The binder in this series, a nanobody, covers a largely hydrophobic surface of its target: a short strand, a tryptophan in the loop just beyond it, and neighbouring helices that add some charged side chains. The target is a UDP-glycosyltransferase domain-containing protein from flowering plants (Mesangiospermae).

Target sequence: MASPVVYNGEKPHVVCVPYPAQGHINPMLKVAKLLYARGFHVTFVNTVYNHNRLIRSRGPHAVKGLPSFRFESIPDGLPETDVDVTQDITALCDSTMKNCLTPFKELLQRINAGDDVPPVSCIVADGCMSFTLDAAEELGVPEILFWTTGASAFMIYLHFYLFIEKGLAPIKGTYSYIN

Starting nanobody: EVQLLESGGGEVQPGGSLRLSCAASGFTFSDYAMSWYRQAPGKQREWVSTIDSEGQTYYAESVKGRFTISRDNAKNTLYLQMSSLRAEDTAVYYCAAFYSLPGGFVIIELGDKGYWGQGTLVTVKP

Residues are numbered sequentially along each chain, not by an antibody scheme. All structures and binding changes here come from a predictive model, and none was measured in the lab.

At the start, the nanobody's CDR3 loop runs along the target strand, with binder V106 and I108 making backbone hydrogen bonds to target L145 and E143. CDR2 meets target W147, and the framework rests against the helices. Each candidate is made from the running best, initially this starting design, and compared with it.

Q: What does the edit Y58I do in the binder's CDR2?

A: Predicted binding is weaker. Binder Y58 lies against target W147, and with isoleucine there the model cannot place the nanobody reliably. A flat aromatic ring probably matches the tryptophan better than a short, branched side chain does.

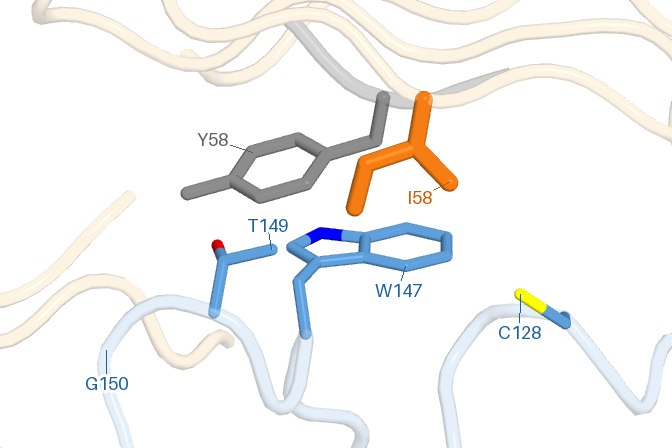
Binder edit Y58I, with the old side chain in gray, the new one in orange, and target C128, W147, T149 and G150 in blue. In every panel, a dashed line is a polar contact in that particular model; the text counts only contacts that most of the models share.

Q: How does a candidate with L101A and I107A, both in CDR3, fare?

A: It underperforms in silico. Binder L101 rests on target H159, while I107 only grazes target E143, I144, H159 and L162. Alanines remove hydrophobic surface at both positions, but no dependable pose emerges, and neither edit can be blamed individually.

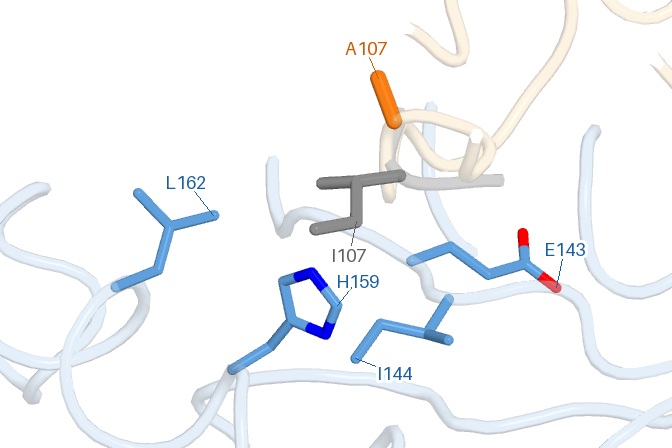
Binder edit I107A, overlaid on the earlier pose, near target E143, I144, H159 and L162.

Q: What about Y58I together with I108W in CDR3?

A: This pair is less likely to bind, by the model. Binder I108 bonds to the strand and leans on target L145, where tryptophan might be too bulky. The new arrangement is uncertain, though, and Y58I is already unfavorable alone, so this says little about I108W.

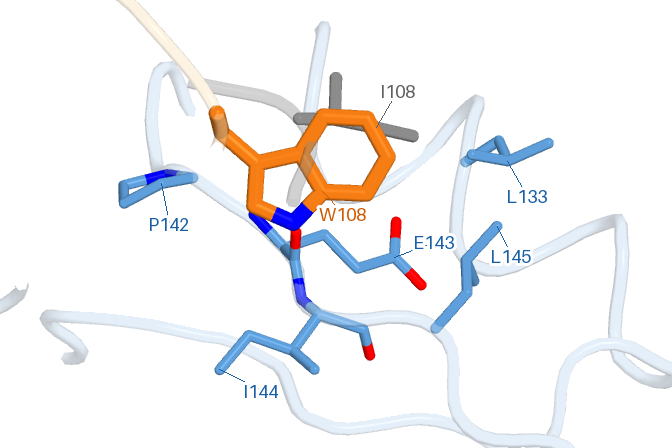
Binder edit I108W, overlaid on the earlier pose, with target L133, E143 and L145.

Q: What happens with V106I in CDR3?

A: The candidate underperforms the running best in silico. The side chain of binder V106 touches target L145 and W147. Isoleucine adds one carbon, which may crowd that spot, although there is no trustworthy structure to confirm it.

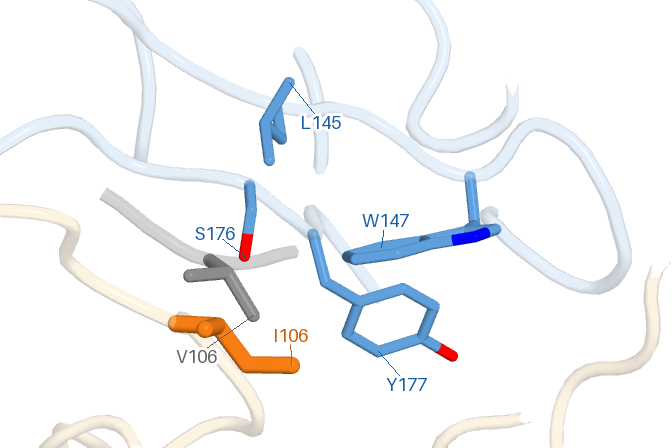
Binder edit V106I with target L145, W147, S176 and Y177.

Q: How do T50M in CDR2 and L110P in CDR3 work out together?

A: Predicted binding is stronger, and both edits enter the running best. Binder M50 contacts target W147 as threonine did, but with a longer, less polar side chain. Binder P110 extends leucine's contact with target G140 to V141 and P142, and its ring may also stiffen CDR3.

The whole pose shifts, bringing binder L101 and I107 onto target F163 and breaking the salt bridge from binder R45 to target D134. Either edit, or both, could account for the gain.

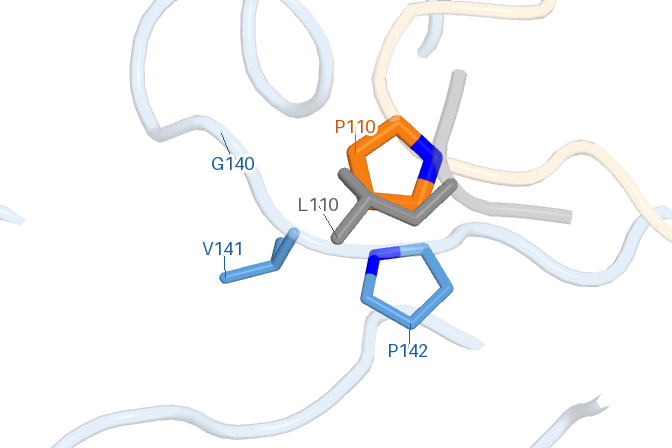
Binder edit L110P beside target G140, V141 and P142.

Q: What does V106P do in CDR3?

A: It makes predicted binding far weaker. Binder V106 shares a backbone hydrogen bond with target L145, whereas proline lacks an amide hydrogen and fits poorly within a strand. Disrupted pairing is a likely cause, though the model settles on no clear pose.

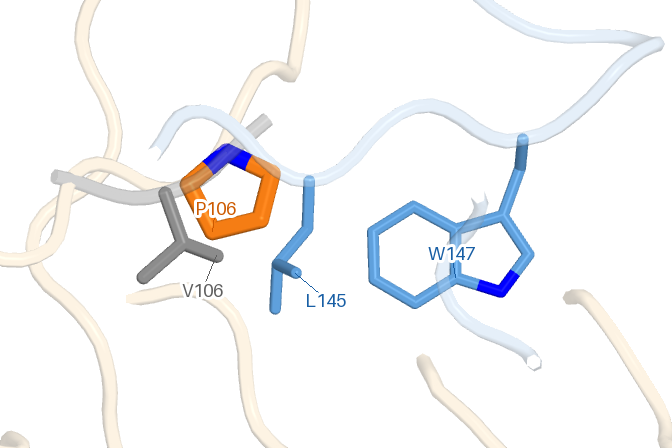
Binder edit V106P beside target L145 and W147.

Q: And V106W at the same position?

A: By the model, this candidate is much less likely to bind. Tryptophan can in principle keep valine's backbone bond to target L145, so its bulk is the more plausible problem. With no reliable placement to inspect, that remains an inference.

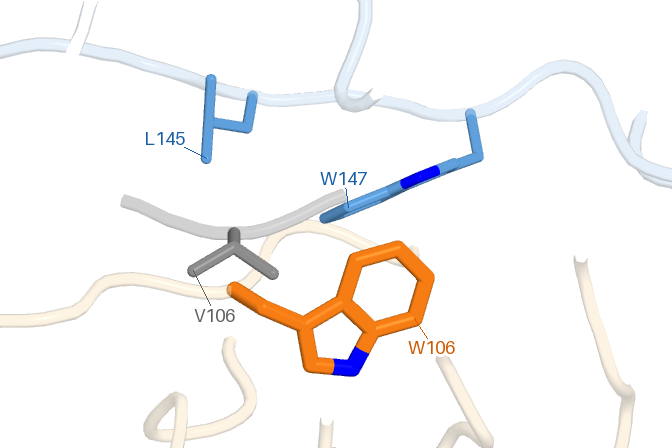
Binder edit V106W, overlaid on the earlier pose, with target L145 and W147.

Q: What follows from I107V, one step along CDR3?

A: Predicted binding is about the same, and the running best keeps I107. Isoleucine contacts target F163, while valine sits on target I144. Binder L101 also leaves F163, and binder R45 regains its salt bridge with target D134, so the changes may roughly cancel.

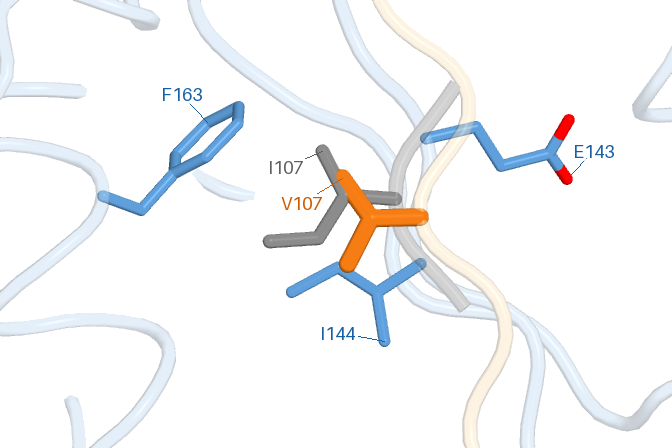
Binder edit I107V with target E143, I144 and F163.

Q: How does the design respond to G104L in CDR3?

A: It underperforms badly in silico. Binder G104 just brushes target L145, F146 and W147, and the leucine version has no convincing docked position. Glycine fits tight spaces and allows unusual backbone angles, either of which could matter here despite the light contact.

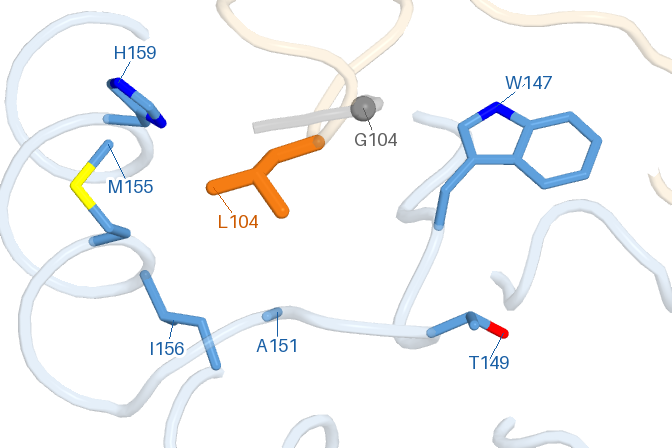
Binder edit G104L with target W147, T149, A151, M155, I156 and H159.

Q: What is the effect of I108V in CDR3?

A: Modelled binding weakens. The backbone bond to target E143 survives, but the side chain trades target L145 for L133. Elsewhere, binder L101 loses target F163, binder F105 exchanges target I144 for M155, and binder E46 moves away from the like-charged target D94. Isoleucine's extra carbon may help seat the loop on the strand.

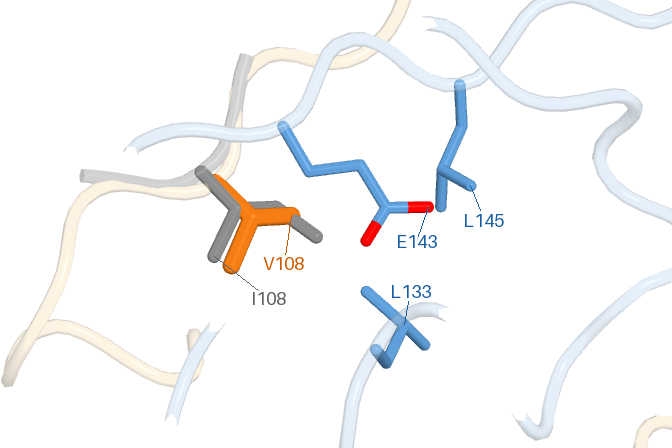
Binder edit I108V with target L133, E143 and L145.

Q: Where does G103I, also in CDR3, leave the design?

A: It is far less likely to bind, according to the model. Binder G103 skims target A151 and I156, and with isoleucine the complex is poorly defined. As at position 104, the loop probably needs glycine's small size or flexibility.

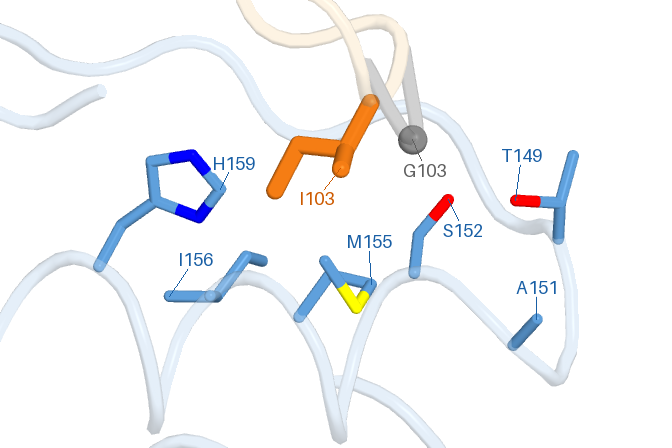
Binder edit G103I with target T149, A151, S152, M155, I156 and H159.

Q: What comes of F105I in CDR3?

A: This candidate outperforms in silico and becomes the running best. Binder F105 reaches target I144, F146, H159, F160 and F163, whereas I105 settles against target I156. The salt bridge from binder R45 to target D134 returns, but it also did so with I107V, to no net benefit. The contacts alone do not explain the gain; perhaps the smaller side chain fits more easily beside the helix.

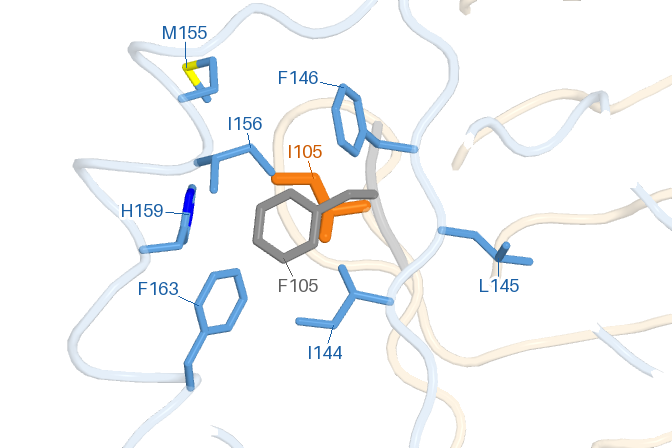
Binder edit F105I with target I144, F146, I156, H159 and F163.

Q: How does Y58W in CDR2 compare?

A: Binding is predicted to be weaker. Tryptophan keeps tyrosine's contacts with target W147 and G150 and adds packing and a hydrogen bond with target T149, while binder E61 picks up target Y19. These additions do not explain the decline. Taken with Y58I, the result suggests that tyrosine's particular size and shape suit this spot.

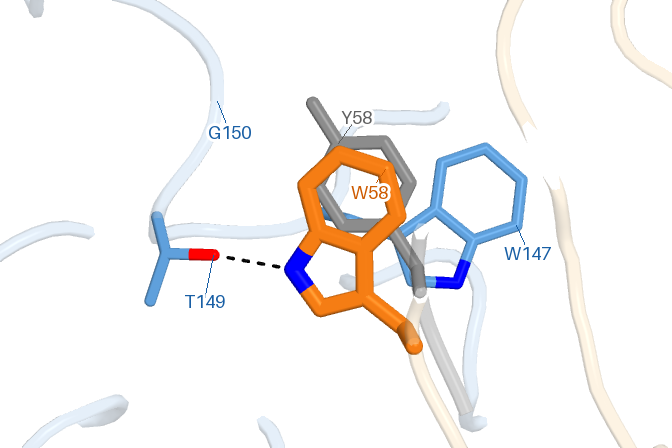
Binder edit Y58W beside target W147, T149 and G150.

Q: What does K113R do near the end of CDR3?

A: Predicted binding strengthens, and the edit is carried forward. By this stage binder K113 has no consistent partner. Arginine lies against target E137 and hydrogen bonds to the backbone of target V141, probably helped by its longer reach and multiple donors. Binder I107 also gains target P170, while target K172 now contacts binder Y99 and forms a salt bridge with binder D112.

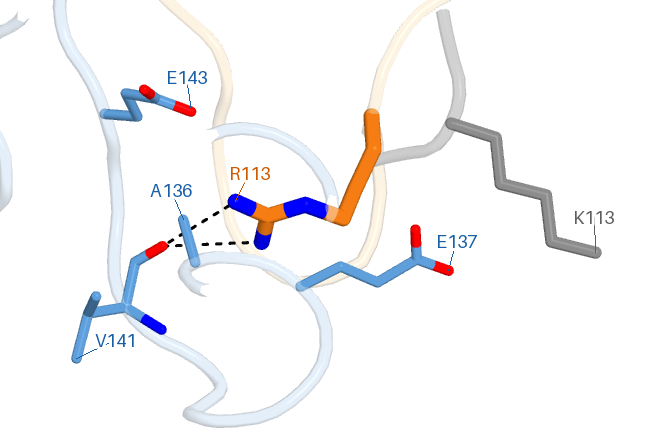
Binder edit K113R with target A136, E137, V141 and E143.

Q: What about V106I combined with E109L in CDR3?

A: The candidate performs about equally in silico, so neither edit is kept. Binder I106 retains the backbone bond to target L145 and the contact with W147, but no longer packs against L145. Binder position 109 moves from target P170 to K166, and the newly gained contacts with target P170 and K172 disappear. V106I was unfavorable in the starting design; whether E109L offsets it or the intervening edits accommodate it is unresolved.

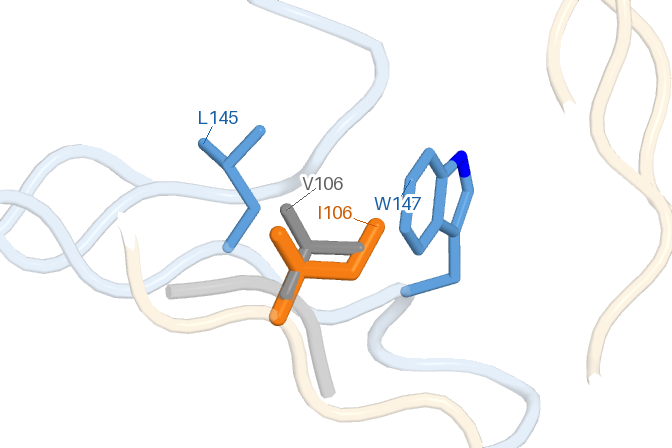
Binder edit V106I beside target L145 and W147.

The best design overall carries T50M, F105I, L110P and K113R. Its predicted binding is far stronger than that of the starting nanobody, and the model is confident about its interface.

Final nanobody: EVQLLESGGGEVQPGGSLRLSCAASGFTFSDYAMSWYRQAPGKQREWVSMIDSEGQTYYAESVKGRFTISRDNAKNTLYLQMSSLRAEDTAVYYCAAFYSLPGGIVIIEPGDRGYWGQGTLVTVKP

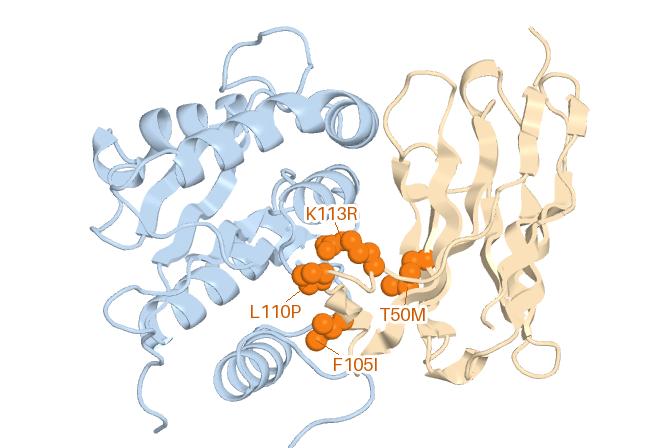
The final complex, with the target in pale blue, the binder in pale orange and the side chains that differ from the start as orange spheres.

For this target, the predictions favor a CDR3 that pairs with the strand, through backbone bonds from binder V106 and I108 to target L145 and E143. Branched, aliphatic side chains suit this stretch: isoleucine at 105 against target I156 and H159, valine at 106, isoleucine or valine at 107, and isoleucine at 108. Farther along, arginine is preferred to lysine at binder position 113, where it reaches the target backbone.

Around target W147, the favored arrangement is a hydrophobic cluster of binder W47, M50 and Y58, while binder P110 covers the target loop from G140 to P142. M50 and P110 are supported only as a pair. Framework residues such as Y37 and R45 contact the target helices, but their contribution is untested.

The predictions argue most strongly against bulky replacements for binder G103 and G104, and against proline or tryptophan at 106. They also disfavor isoleucine or tryptophan at 58, shortening I108, and trimming L101 and I107 together. Fit appears to matter more on this surface than the sheer extent of contact.